# Designing a nanobody against an AlpA family protein

The target was an AlpA family phage regulatory protein from Methylococcaceae, possibly just one domain of it.

Target sequence: MKQFFPSTIQFRKLPDVKESTGDSRTTHYRKIQDGLMTRPVSRGGGRVAWPGYEIDAINRARVSGFRDEAIKDLVTKLHELRSLETWA

Starting nanobody: QVQLQESGGGLVQAGGSLRLSCAASGSLPWISRMGWYRQAPGKEREFVAGIGLVGSTKYADSVKGRFTISRDNAKNTVYLQMNSLKPEDTAVYYCAVKQITLSISSPITLKARLYWGQGTQVTVSS

Predicted structure:
Amino acid sequence: MKQFFPSTIQFRKLPDVKESTGDSRTTHYRKIQDGLMTRPVSRGGGRVAWPGYEIDAINRARVSGFRDEAIKDLVTKLHELRSLETWA
Amino acid sequence: QVQLQESGGGLVQAGGSLRLSCAASGSLPWISRMGWYRQAPGKEREFVAGIGLVGSTKYADSVKGRFTISRDNAKNTVYLQMNSLKPEDTAVYYCAVKQITLSISSPITLKARLYWGQGTQVTVSS
């Protein structure tokens, strides 16, 4: 029941991320700098997007009352989930 | 629980091809990484190929260019196309699923669990 990741990944561009978080562009990028939001994924050609499940996980943590230090830990864990290195 | 059903192994002559399949069912994680390992007699189980949810792939050096992994996300099934088989490829091939669960609770946790199939024998004769 606490599994937040679908079997497929949908990427969200900045307008959709802003709609999801309610943050301005400036606030969104400040949160990335502060470790409170995940870094974007390159889509090629200078385009970036965020995996939707990362946005949803961060939103759910804030609704649950987690403070910024726990959000930073979550962001670290979400970055770890992107890696294939654990196959070895 | 995750259940894995493998198929497609067998006996083939050197230079031949086989296609392995593994269907995963049960309570699958949101992010599942699927792959193949193999174990030859008297050797440690070794990684062969893996595929993530977004289709990123990884191969052991010994199989690059000969083996291709693919995935059908709707069926949670992974395939291993094995071409240009060599006697050195003879092994029991195991399907593996890595379940990664993110829990948003106190504390926020990542849990990883690896599930194995029963194995399918691949024998490459000279």

The site spanned the target's N-terminal loop, a helical face including A57, R60, L74 and L81, the loop residue F66, and a C-terminal tail ending in W87. Numbering runs sequentially along each chain, without an antibody scheme.

All structures and binding changes here were computed, with nothing measured at the bench. A script chose the edits, and each trial was compared with the parent sequence, meaning the best design up to that point.

## CDR3 and the helical face

Trial 1, L28G/S32F/I104Y, was predicted to bind better and became the parent sequence. In CDR3, I104 had rested against target F4, A57, R60, A61 and F66. Tyrosine kept all but F4 and added a hydrogen bond to the A57 backbone, a plausible benefit of a ring with a polar tip. Neither CDR1 position made lasting contact before or after. The nanobody also repositioned, with V54 reaching target R82 and W30 leaving target P6, so no single edit could take the credit.

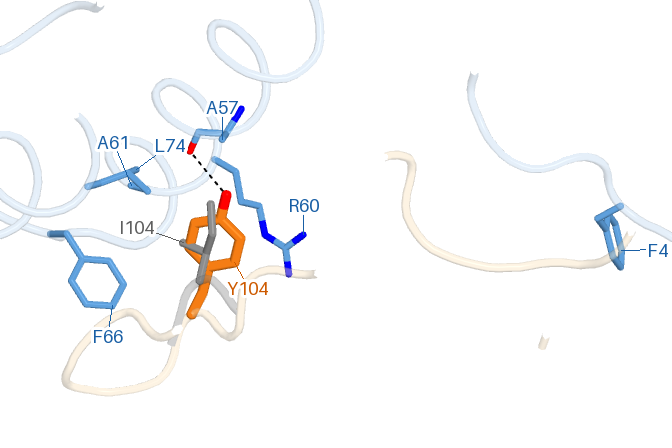
I104Y beside target A57, R60, A61 and F66, with the old side chain gray, the new one orange and target residues blue. Throughout, dashed lines are the polar contacts of just the one model drawn; the text follows the consensus of the predictions, so the two can differ.

In trial 2, I108P made a far poorer predicted binder. Isoleucine had lain against target F66 and L74, whereas the variant could not be placed reliably. Proline has less hydrophobic reach and restricts the backbone, either of which might have upset CDR3.

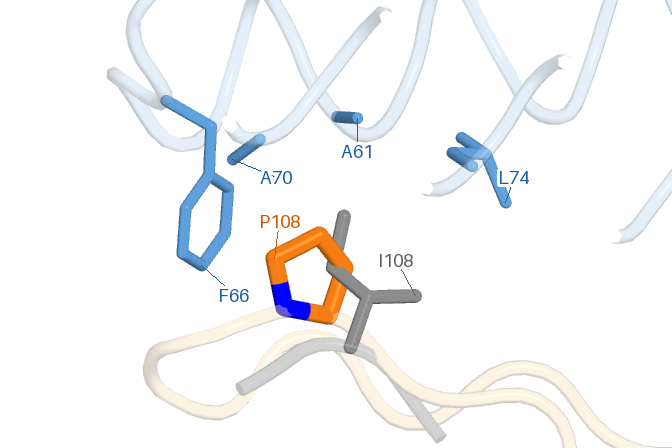
I108P near target F66, A70 and L74.

Trial 3, I100F, was predicted to bind better and was carried forward. Both side chains touched target L81, so the gain came without a new partner. The broader aromatic ring probably covered that leucine more fully.

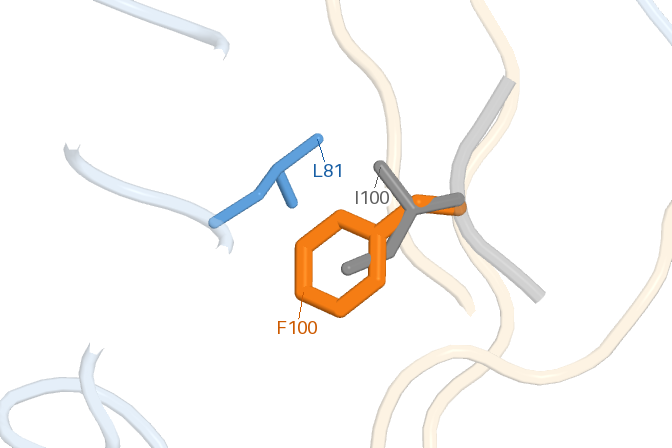
I100F beside target L81.

## CDR1 and CDR3 around target Y53 and L74

Trial 4 combined I31L/L102I/S105D/S106A, and this better predicted binder became the parent sequence. L31 reached target Y53, where isoleucine had made no lasting contact. A106 settled against target F66, which serine had only grazed. I102 retained leucine's contact with target L74, while D105 stayed peripheral, brushing target K2 and F66. The added nonpolar contacts offered a likely explanation, although the edits were tested together.

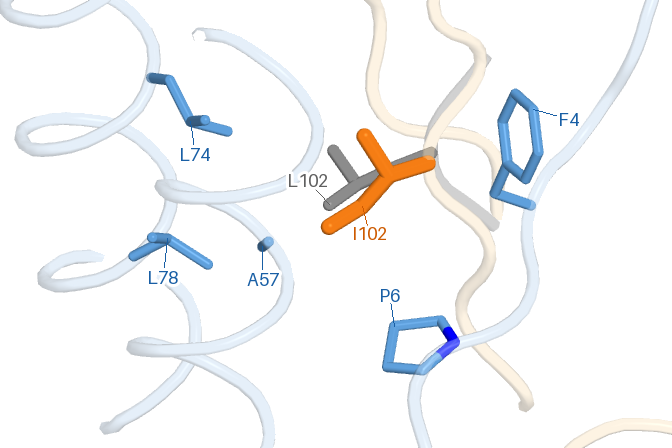
L102I among target F4, P6, A57, L74 and L78.

With L31Y/I102W/K111Q, trial 5 was predicted to bind far worse. Y31 still met target Y53, and position 111 remained out of contact. W102 extended from target L74 to K77 and L78, and the binder's I108 backbone gained a hydrogen bond to K77. These additions did not explain the decline, though the larger rings may have fitted awkwardly.

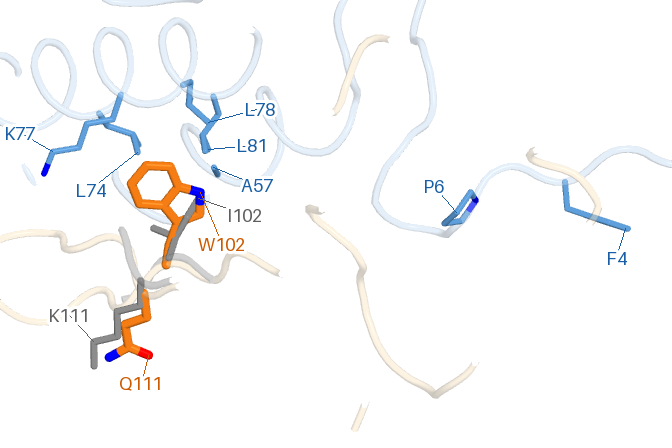
I102W and K111Q, with target residues including L74, K77, L78 and L81.

Trial 6, L31I/L53M/K98L/Y104E, was a far poorer predicted binder, with no dependable placement on the target. In the parent sequence, L31 had touched target Y53, L53 had bridged target I9, Y53 and L81, and K98 had skimmed target W87. Putting charged glutamate in Y104's largely nonpolar seat was a plausible problem, but the other edits could also have contributed.

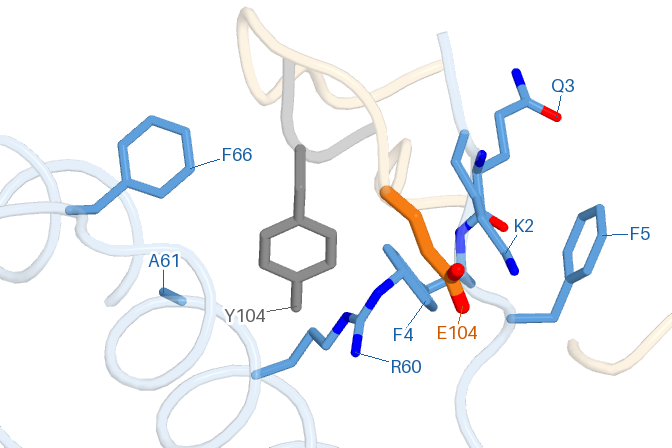
Y104E near target R60, A61 and F66, with the variant overlaid on the earlier design's pose.

Trial 7 tested L31N alone, and it was predicted to bind worse. Polar asparagine gave up leucine's contact with target Y53. New backbone hydrogen bonds, from binder I102 to target F4 and binder Y104 to target K2, did not make up the difference. This suggested that leucine's hydrophobic fit against the tyrosine mattered.

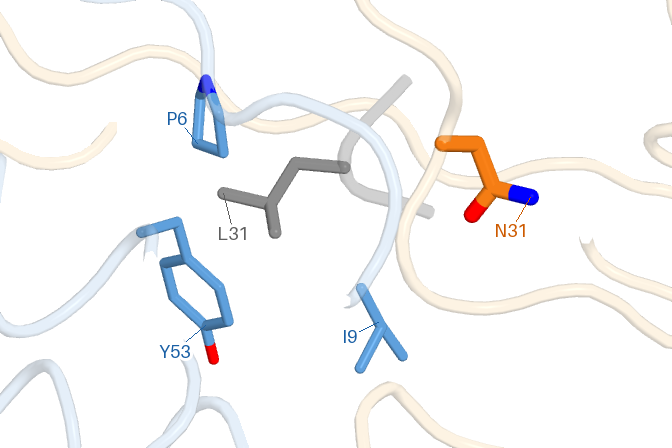
L31N near target P6, I9 and Y53.

## The target's C-terminal tail

In trial 8, G35A/G50Y/I102P was predicted to bind far worse. A35 and Y50 pressed against target W87 and L84, respectively, which the glycines had barely reached. P102 lost target L74 and only brushed A57. As the binder moved, K98 engaged W87, but F47 lost W87, L53 lost L81 and V54 lost R82. Added bulk near the tail, proline in CDR3, or both may have disturbed the fit.

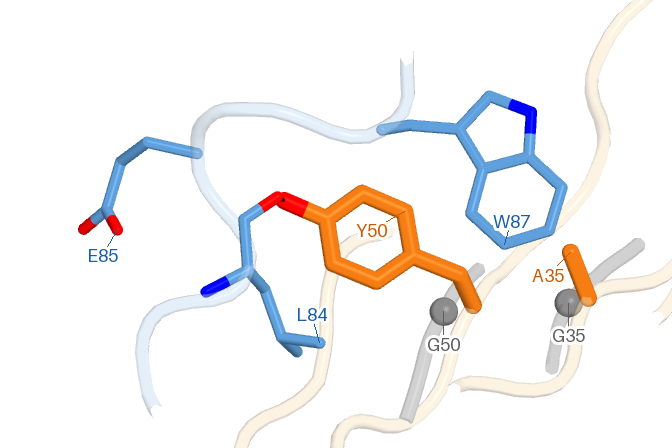
G50Y and G35A beside target L84, E85 and W87.

Trial 9, R33P/F100I/Y104L, also gave a far poorer predicted binder. R33 had hydrogen-bonded to the backbone of target E80, L81 and S83 while lying against L84 and W87, and proline kept none of this. I100 still touched target L81 but reversed an earlier gain. L104 retained target R60 and A61, trading A57 and F66 for K2, including a backbone hydrogen bond. Binder L31 and I102 also lost target Y53 and L74. Removing arginine's hydrogen bonds probably hurt, though its share was not isolated.

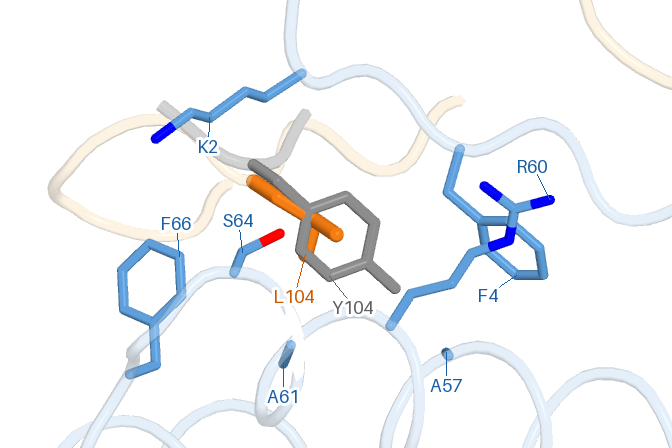
Y104L among target K2, A57, R60, A61 and F66.

Trial 10, I51V, was predicted to bind about as well as the parent sequence, which was retained. Either side chain in this CDR2 position only skimmed target L84, so losing one carbon apparently mattered little.

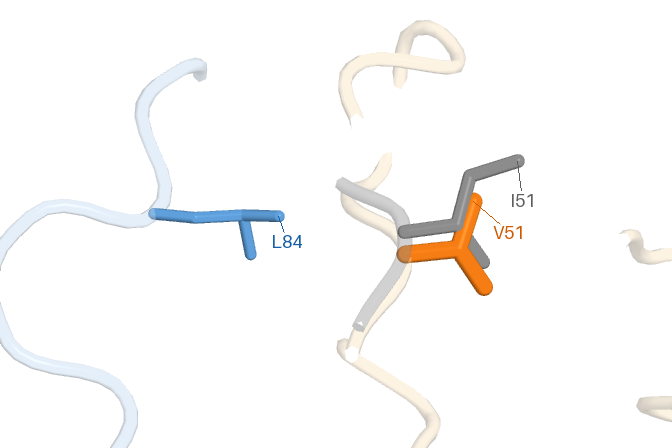
I51V near target L84.

## CDR2 and the surrounding interface

For trial 11, L53I/Y104N/K111R was predicted to bind far worse. I53 kept target Y53 and L81 but no longer reached I9. N104 held only target R60, giving up A57, its hydrogen bond, A61 and F66. Position 111 again made no lasting contact. Asparagine was probably too small and polar to replace the tyrosine, although the change in branching at 53 may have added to the cost.

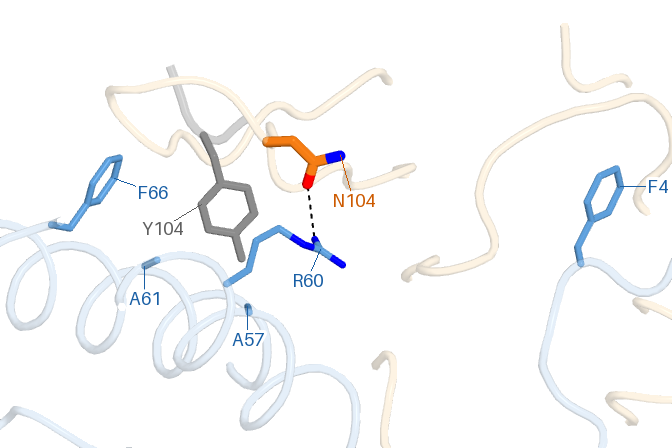
Y104N beside target A57, R60, A61 and F66.

Trial 12, P29L/V54I/S56M/F100L, was a poorer predicted binder. L29 lost proline's faint contact with target F5. I54 met target F11, P51 and R82 just as valine had, M56 remained marginal near target R82 and L84, and L100 still touched target L81. Such similar contacts explained little, though losing the ring at 100 would fit the lesson of trial 3.

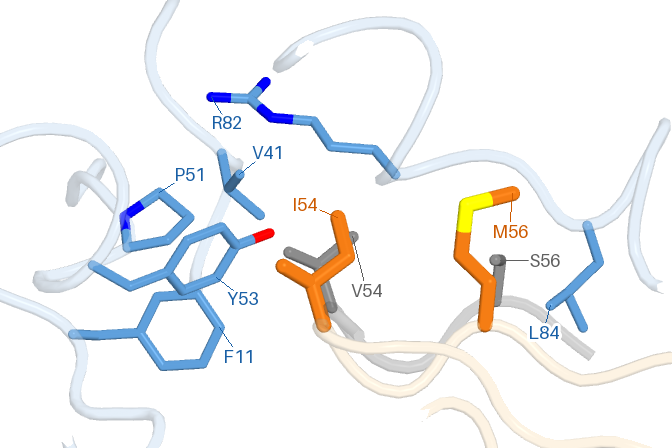
V54I and S56M near target F11, P51, R82 and L84.

The edits in trial 13, L31F/L53G/T101S/A106T, were predicted to make the design bind worse. F31 lost target Y53, G53 kept just a trace of contact with target I9, and T106 loosened from target F66. Binder V54 also left target R82. S101 gained target F5, and binder W30 and F32 found target I9 and L81. These gains apparently could not replace the original hydrophobic fit.

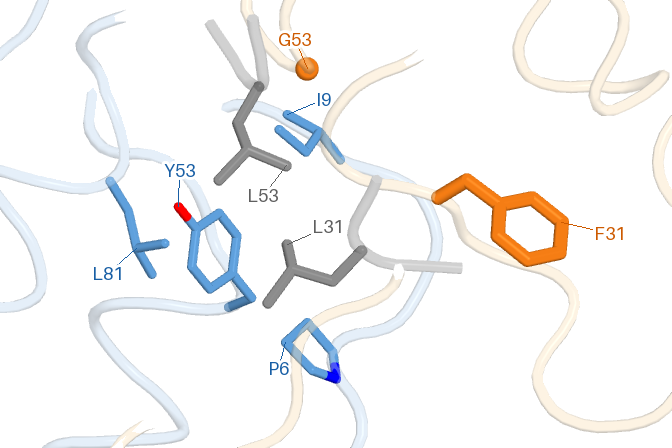
L53G and L31F near target I9, Y53 and L81.

Trial 14, P29Y/G52D/T57S, yielded a far poorer predicted binder. Y29 met target S7, whereas proline had brushed F5. D52 sat against target L84, which glycine had only grazed, and position 57 stayed marginal there. Placing a charge against leucine may have been costly, as may replacing glycine and proline in the loops, but the contacts did not settle the cause.

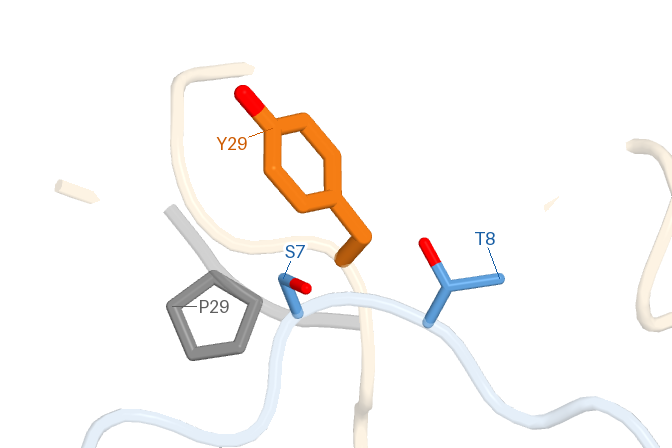
P29Y near target S7 and T8, with the old binder overlaid on the new pose.

Trial 15, A96T, left predicted binding essentially unchanged and was not kept. Alanine, at the base of CDR3, had rested against target W87, while threonine touched it only lightly. That particular contact seemed to contribute little.

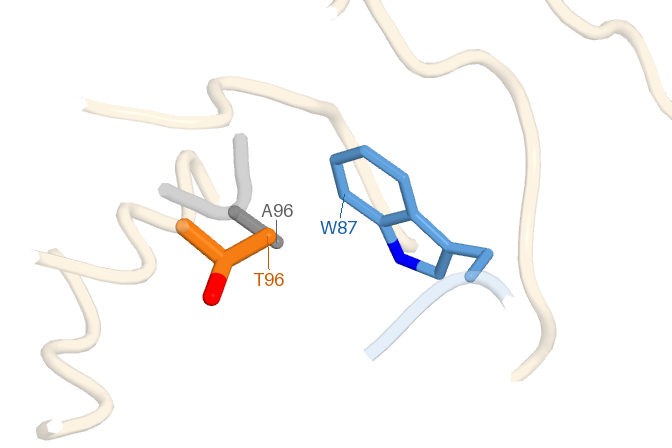
A96T beside target W87.

Trial 16, I51R/L53F/S56G/F100N, was predicted to bind far worse. R51 brushed target W87 instead of L84, and G56 lost serine's light contacts. F53 retained only target I9. N100 still met target L81 and gained F5, including a backbone hydrogen bond. The binder shifted, with L31 leaving target Y53 and R33 losing its hydrogen bonds to target L81 and S83. Disrupting the hydrophobic cluster around L81 was a plausible cause.

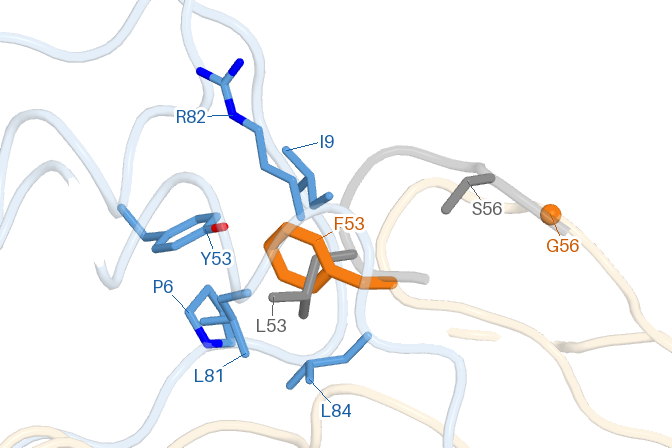
L53F and S56G near target I9, Y53, L81, R82 and L84.

## The whole interface

The best design came from trial 4 and carried L28G/I31L/S32F/I100F/L102I/I104Y/S105D/S106A. It was predicted to bind far better than the starting nanobody, with moderate confidence in the modelled interface.

Final sequence: QVQLQESGGGLVQAGGSLRLSCAASGSGPWLFRMGWYRQAPGKEREFVAGIGLVGSTKYADSVKGRFTISRDNAKNTVYLQMNSLKPEDTAVYYCAVKQFTISYDAPITLKARLYWGQGTQVTVSS

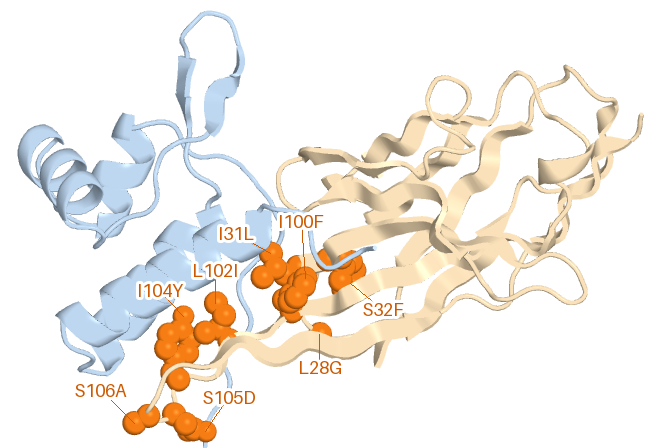
The final complex, with the target pale blue, the binder pale orange and side chains that differ from the start shown as orange spheres.

The predictions favored well-fitted hydrophobic side chains across this site. Single edits gave the clearest evidence: phenylalanine over isoleucine at binder position 100 against target L81, leucine over asparagine at 31 against target Y53, and isoleucine over proline at 108 against target F66 and L74.

Combined edits gave less direct support for tyrosine at 104, covering target A57, R60, A61 and F66 with a backbone hydrogen bond. They also pointed to a medium aliphatic residue at 102 for target L74, alanine at 106 for F66, and leucine at 53 to bridge target I9, Y53 and L81. Near the tail, the favored design used R33 to hydrogen-bond to the target backbone, with framework Y37 and F47 against target W87. Binder positions 51 and 96 tolerated modest changes.

The predictions argued against proline at 33, 102 or 108, small polar or charged replacements at hydrophobic contacts, and extra bulk at 31, 50 or 102, though most of these were tested only in combination. Fit appeared to matter more than added contacts, since new backbone hydrogen bonds to the target's N-terminal loop repeatedly accompanied poorer predicted binding.